# Side-chain preferences of a minibinder against RimP

The starting design was a 64-residue minibinder modelled against ribosome maturation factor RimP from a Bacteroidota bacterium. All structures and substitution effects were computed rather than measured.

Target sequence: MEALREMEEKLSVAVSAWLEEAFPQAFLVEARLRVHRPEPEVYLRVDTDAGITLEECVQIHLYFRERLKELDWLPENWGLSVSSPGVGSPLRLRRQYRQNIGRQVQVRRVEGPPVRGILSAVEEEGIRVRTPKGEVPIAWEAIVTTRVEVGRTSNFRRK

Starting sequence: MELIEETNRKERTLRFNASPDELLELAAALTGDVPKDYHPDVDSRPSPDGDGDQFDVRITYSAR

Folding the sequences together gives this model.
């Protein structure tokens, strides 16, 4: 567990640096290792500012097929997966927040109830969420988690 | 190159064997057909019968 986590941390740092160098529009969301039988697998979750396309995903995949060969501990038949995060995953990076401006979100805060509404702005100090009662500014340090919601508000209607 | 397509609920899967150049050409050809809201997953593994230049590839698109 700790050895695998350490390897994943080192992999994450290397991959993020290589990605920034070769694909400045892209960013690493997560890197993981699955070292179980029959063959080990490297899993990279990536995205771009405009939303990753299939062609970009393949370009990044092929780039890392070559680049990761420089890691001496990968066996010859290792697997590689490059994917985008699924909808509904917690937002971790400010680039992910900016990517989701205009989306319905739920923001859990350090204090007070969750805020649900449209992510309207991403600023240096935090975010703004538009609710039926008005726009709510939320500082970065006040955020515990933010999730993009799918279809959760469709049942609220005025007649 | 042999292409196998499977579609399952909100997910589309393509499975094939390809070289890096063939994979890149296929991705360029397919990009216009993949909706913007689909989340691609590209998985590859060296083909056991290849000369180190062939990969068993799986491309999955998930919608929402």
């Amino acid at each position: 567990m700790e050895a695998l986590r350490e390897m994943e941390e080192k992999l994450s740092v290397a991959v993020s640096a290589w990605l920034e160098e070769a694909f400045p529009q892209a960013f690493l969301v997560e890197a993981r290792l699955r070292v179980h039988r029959p063959e080990p697998e490297v899993y990279l979750r990536v995205d771009t500012d405009a939303g990753i396309t299939l062609e970009e995903c393949v370009q990044i995949h092929l780039y890392f097929r070559e680049r990761l060969k420089e890691l001496d501990w990968l066996p010859e038949n290792w697997g590689l997966s490059v994917s985008s995060p699924g909808v509904g995953s917690p937002l971790r990076l400010r680039r992910q927040y900016r990517q989701n401006i205009g989306r319905q979100v739920q923001v859990r805060r350090v204090e007070g109830p969750p805020v649900r509404g449209i992510l309207s702005a991403v600023e240096e100090e935090g975010i703004r969420v538009r609710t039926p009662k008005g726009e709510v500014p939320i500082a970065w340090e006040a955020i515990v988690t933010t999730r993009v919601e799918v279809g959760r508000t469709s049942n609220f209607r005025r007649k | 190159m042999e292409l196998i397509e499977e579609t399952n609920r909100k997910e589309r899967t393509l499975r094939f064997n390809a070289s890096p150049d063939e994979l890149l050409e296929l991705a360029a050809a397919l990009t216009g057909d993949v909706p913007k809201d689909y989340h691609p997953d590209v998985d590859s593994r060296p083909s056991p019968d290849g000369d180190g230049d062939q990969f068993d590839v799986r491309i999955t698109y998930s919608a929402r």

The binder's second strand paired with a target strand, forming backbone hydrogen bonds from P40, V42 and S44 to target S84, V82 and L80, respectively. Its second helix rested on target L54, V58 and L62, a hydrophobic helical face. Each mutant was built on and compared with the baseline, the best design up to that point.

## 1. V42L, P46F and Y61F

V42 contacted target C57, V58 and H61, P46 touched target N77, and Y61 had no stable partner. The predicted effect of these substitutions on binding was strongly detrimental. F61 reached target L54, but F46 left target N77, and L42 lost its backbone bonds to target H61 and V82. Disrupted strand pairing probably contributed.

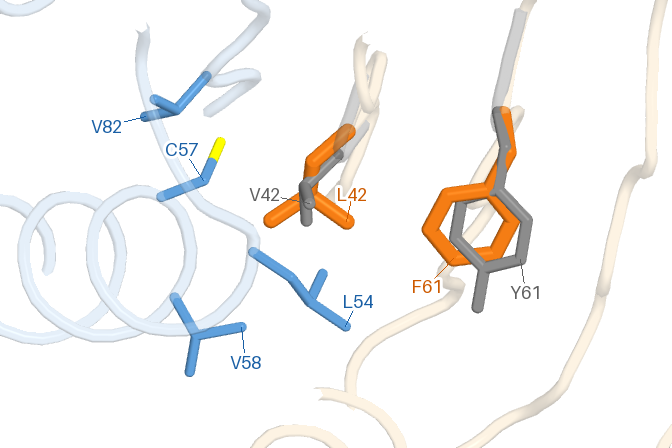
V42L and Y61F near target L54, C57, V58 and V82, with old side chains overlaid in gray, new ones in orange and target residues in blue. These views use one predicted model apiece and draw its polar contacts as dashes; the text goes by what most predictions agree on, which may be fewer bonds.

## 2. V42A

Here only the valine facing target C57, V58 and H61 changed. The expectation from modelling was that V42A would weaken binding. Alanine preserved strand pairing but lost target C57 and V58, suggesting that one methyl group could not fill the site.

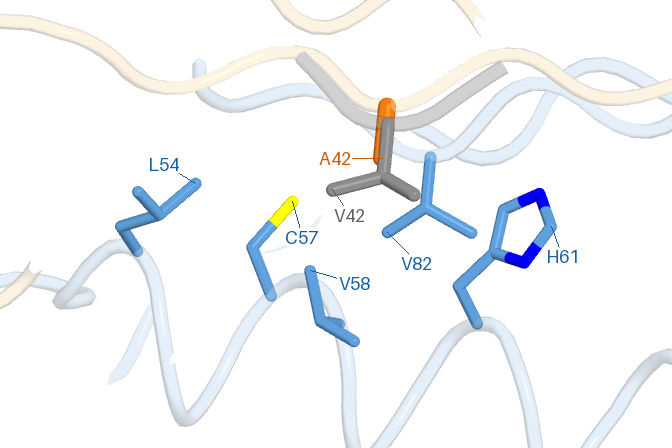
V42A beside target C57, V58 and H61.

## 3. V42F

Phenylalanine replaced the same valine against the target helix. If tested, this mutant would be expected to fall far behind the baseline. F42 retained strand pairing but lost target C57 and the backbone bond to target H61. Together with alanine, this implied a site sensitive to shape as well as hydrophobicity.

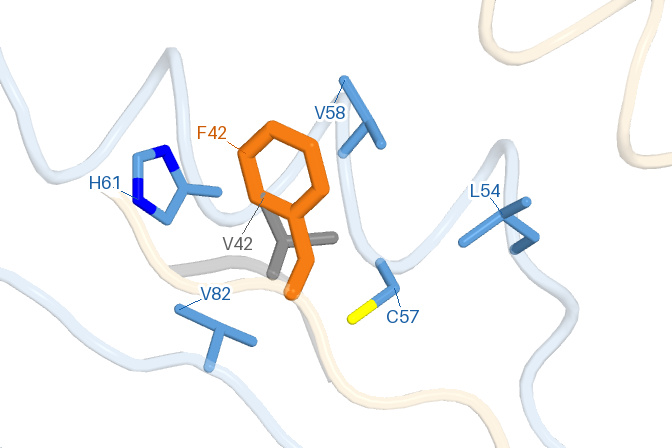
V42F beside target C57, V58 and H61.

## 4. I4D, D41N and F55L

I4 lacked stable target contacts, D41 bonded to target S81 and touched S83, and F55 leaned on target R65. The combination was predicted to strengthen binding and became the baseline. N41 and L55 preserved those contacts, while binder L24 reached target Q59 and binder D43 bonded to target S81. Removing a negative charge from the paired strand may have helped, although no substitution was isolated.

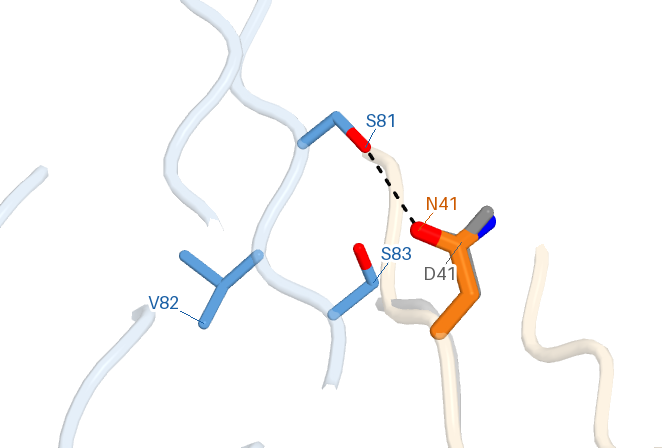
D41N alongside target S81, V82 and S83.

## 5. L23F, D37L and S62I

Helical L23 lay against target V58 and L62, whereas D37 and S62 had no lasting target partners. The computed effect on binding was unfavorable. F23 kept both contacts and L37 reached target L54, but binder V42 lost target V58. The larger ring may have disturbed neighbouring packing.

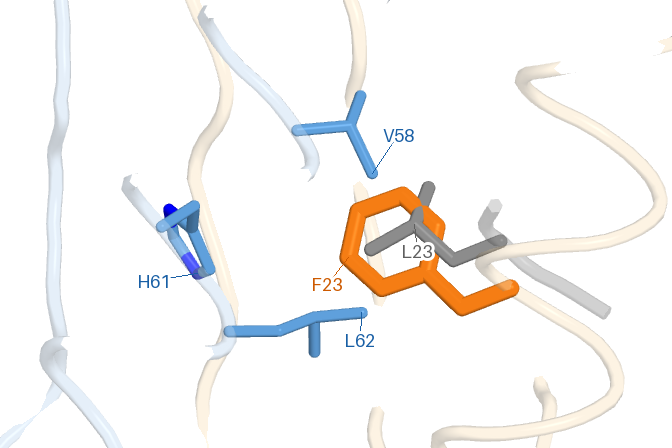
L23F near target V58, H61 and L62.

## 6. P20R, S44A and P46L

P20 touched target L62, S44 hydrogen-bonded to target H61 and R65, and P46 only grazed the target. Modelling suggested that these substitutions would greatly weaken binding. R20 gained a salt bridge to target E66, but A44 lacked the serine's side-chain bonds. Losing that hydroxyl plausibly accounted for part of the decline.

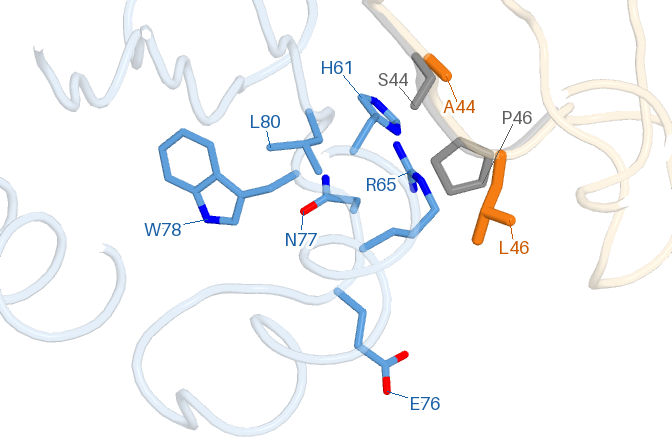
S44A and P46L near target H61, R65 and N77.

## 7. D43L

D43, on the paired strand, hydrogen-bonded to target S81. In a test, D43L would be expected to finish level with the baseline. Leucine lay against target E41 and S81, perhaps compensating for the lost bond. It was not retained.

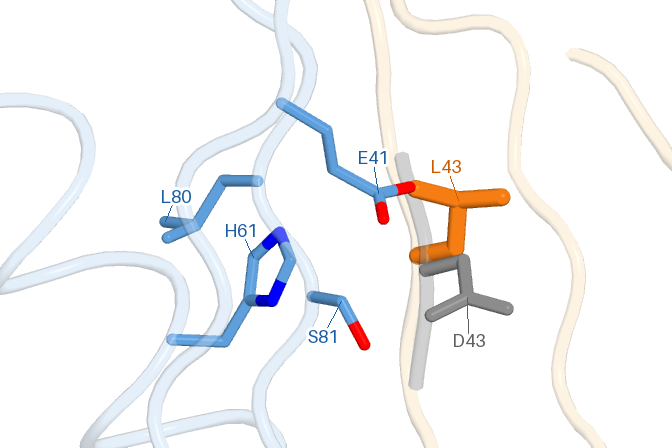
D43L beside target E41 and S81.

## 8. P40L

P40 sat against target I52, L54 and C57 while pairing with target S84. P40L was predicted to strengthen binding and entered the baseline. Leucine contacted target I52 and T53 and added a backbone bond to S84. Nearby, binder D37 paired with target V87, and binder T31 bonded to the backbone of target L54. Removing proline's constraint may have let the strand and preceding loop settle more closely.

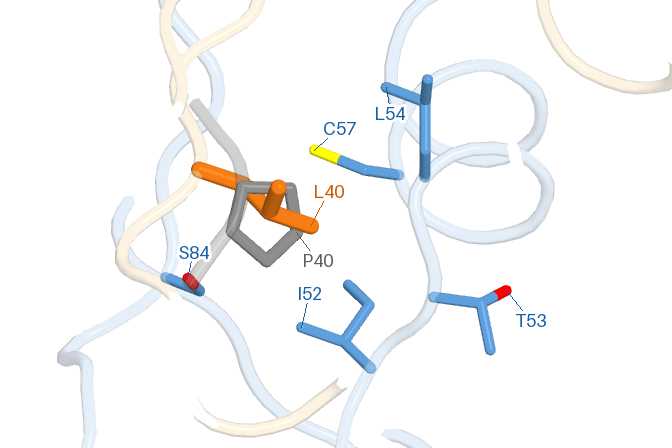
P40L among target I52, T53, L54 and S84.

## 9. E2Q, A28D and S44L

E2 had no stable target partner, A28 brushed target E55, and S44 bonded to target H61 and R65. The modelled effect on binding was detrimental. D28 brought a like charge near target E55, while L44 lost the hydroxyl bonds and pairing with target L80. Either change could have been responsible.

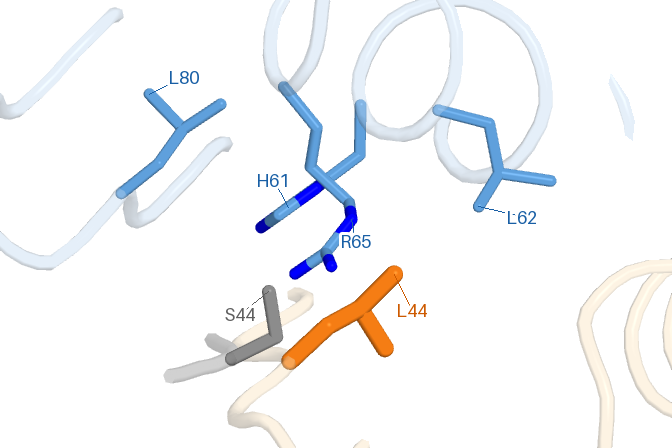
S44L near target H61, L62, R65 and L80.

## 10. E6F, D37I and V42S

E6 lacked steady target contacts, D37 paired with target V87 and formed a salt bridge with R103, and V42 faced the target helix. The calculations pointed to much weaker binding. The binder shifted, I37 lost both polar interactions, and S42 bonded to target H61 but relinquished C57 and V58. Loosening two anchors together probably explained the decline.

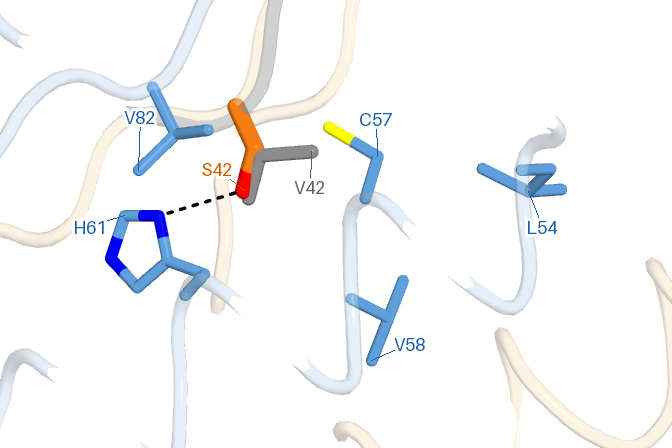
V42S beside target C57, V58 and H61.

## 11. L40Q

L40 touched target I52 and T53. If tested, L40Q would be expected to match the baseline, and leucine was kept. Glutamine bonded to the backbone of target I52 and L54 and preserved both bonds to S84. Backbone geometry therefore seemed more important here than hydrophobicity.

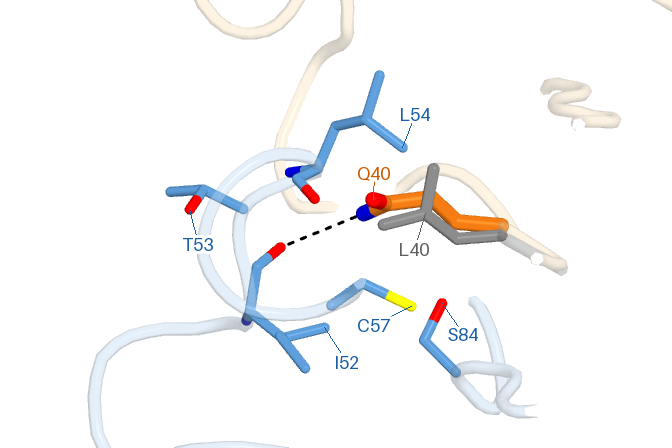
L40Q among target I52, L54 and S84.

## 12. E2Y, A27D and V42A

E2 made no persistent target contact, while A27 and V42 both touched target V58. This mutant was predicted to bind more weakly. Neither D27 nor A42 contacted that valine. V42A had already been unfavorable alone, so any additional cost of charge beside the hydrophobic face remained unresolved.

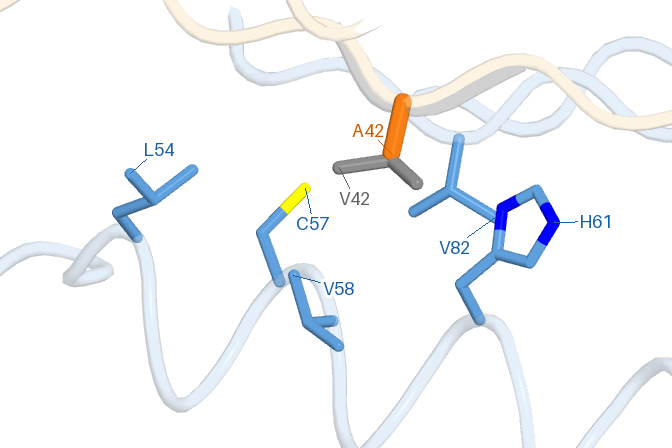
V42A near target C57, V58, H61 and V82.

## 13. H39L, S44Y and R64S

H39 bonded to the backbone of target S84, S44 bridged target H61 and R65, and terminal R64 had no steady partner. The predicted effect on binding was severely detrimental. L39 lost its bond, and Y44 still bonded to target H61 but no longer paired with L80. Tyrosine's bulk may have separated the strands, which a new bond from S64 to target V87 apparently could not offset.

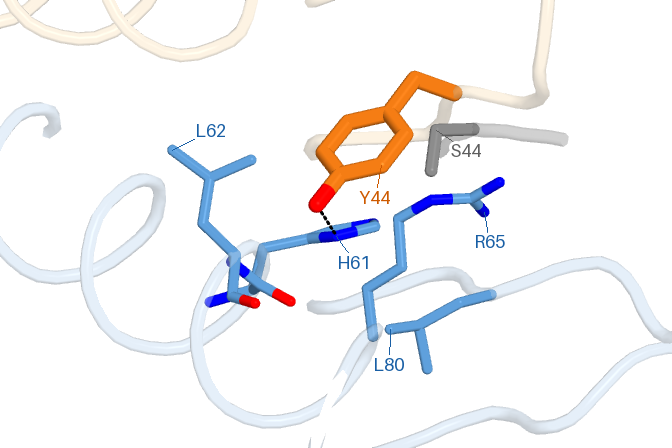
S44Y near target H61, L62, R65 and L80.

## 14. L55F

L55, on the third strand, rested against target R65. Modelling suggested that restoring phenylalanine would leave binding essentially unchanged, and leucine stayed. F55 touched the same arginine, hinting that the fourth mutant's advantage came from its other substitutions.

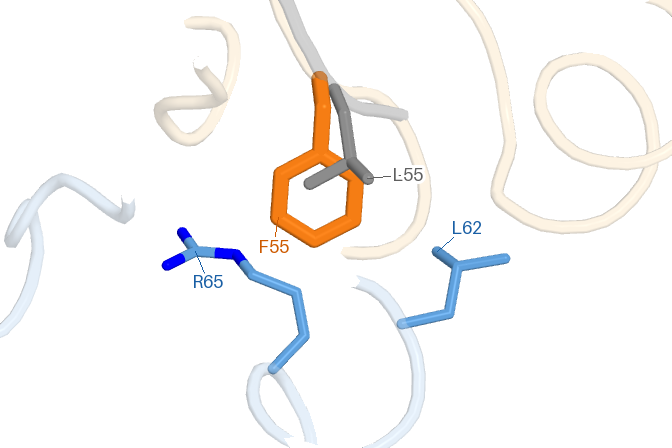
L55F beside target L62 and R65.

## 15. L3M, D37Y and S44V

L3 lacked stable target contacts, D37 engaged target V87 and R103, and S44 bonded to target H61, R65 and L80. In a test, this mutant would be expected to trail the baseline. Y37 reached target A50, G51 and Q99 but gave up the salt bridge, and V44 lost the hydroxyl bonds and strand pairing. These losses probably outweighed the new contacts.

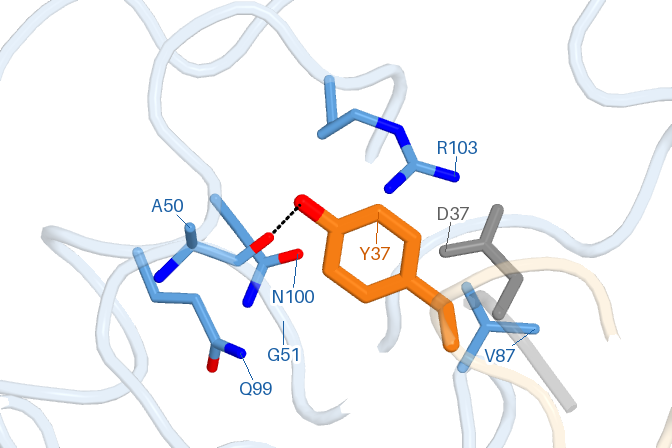
D37Y among target A50, G51, V87, Q99 and R103.

## 16. T31Y, D37T and D43S

T31 bonded to the backbone of target L54 and E55, D37 held target V87 and R103, and D43 lay near the like-charged target E41. These substitutions were predicted to weaken binding. S43 touched target S81, but neither Y31 nor T37 maintained a stable contact. Any relief of repulsion seemed insufficient to replace the lost bonds.

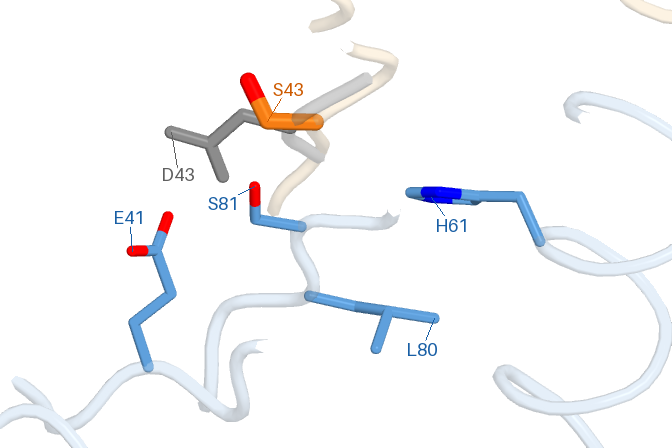
D43S beside target E41 and S81.

## The final design and the target's preferences

The best design was the eighth mutant, carrying I4D, P40L, D41N and F55L. Its interface was modelled with confidence, and its predicted binding was far better than that of the starting design.

Final sequence: MELDEETNRKERTLRFNASPDELLELAAALTGDVPKDYHLNVDSRPSPDGDGDQLDVRITYSAR

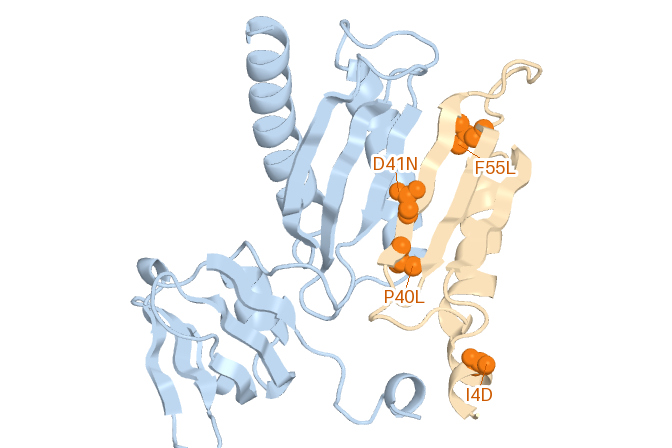
The final complex, with the target in pale blue, the binder in pale orange and side chains differing from the start as orange spheres.

The predictions favored a binder strand paired with target L80 through S84, supported by nonpolar helix residues such as L23 and A27 against the target's hydrophobic face. Binder position 42 suited valine, with both smaller and larger side chains faring worse. Position 44 appeared to need serine's small hydroxyl-bearing side chain, although it was never changed alone. Position 40 preferred leucine or glutamine to proline, while position 43 accepted aspartate or leucine and position 55 leucine or phenylalanine.

Less directly, the combined mutants favored keeping binder T31 and H39 for their bonds to the target backbone, and D37 for its salt bridge to target R103. They also argued against acidic residues beside target E55 or V58, and against added bulk wherever it cost strand pairing.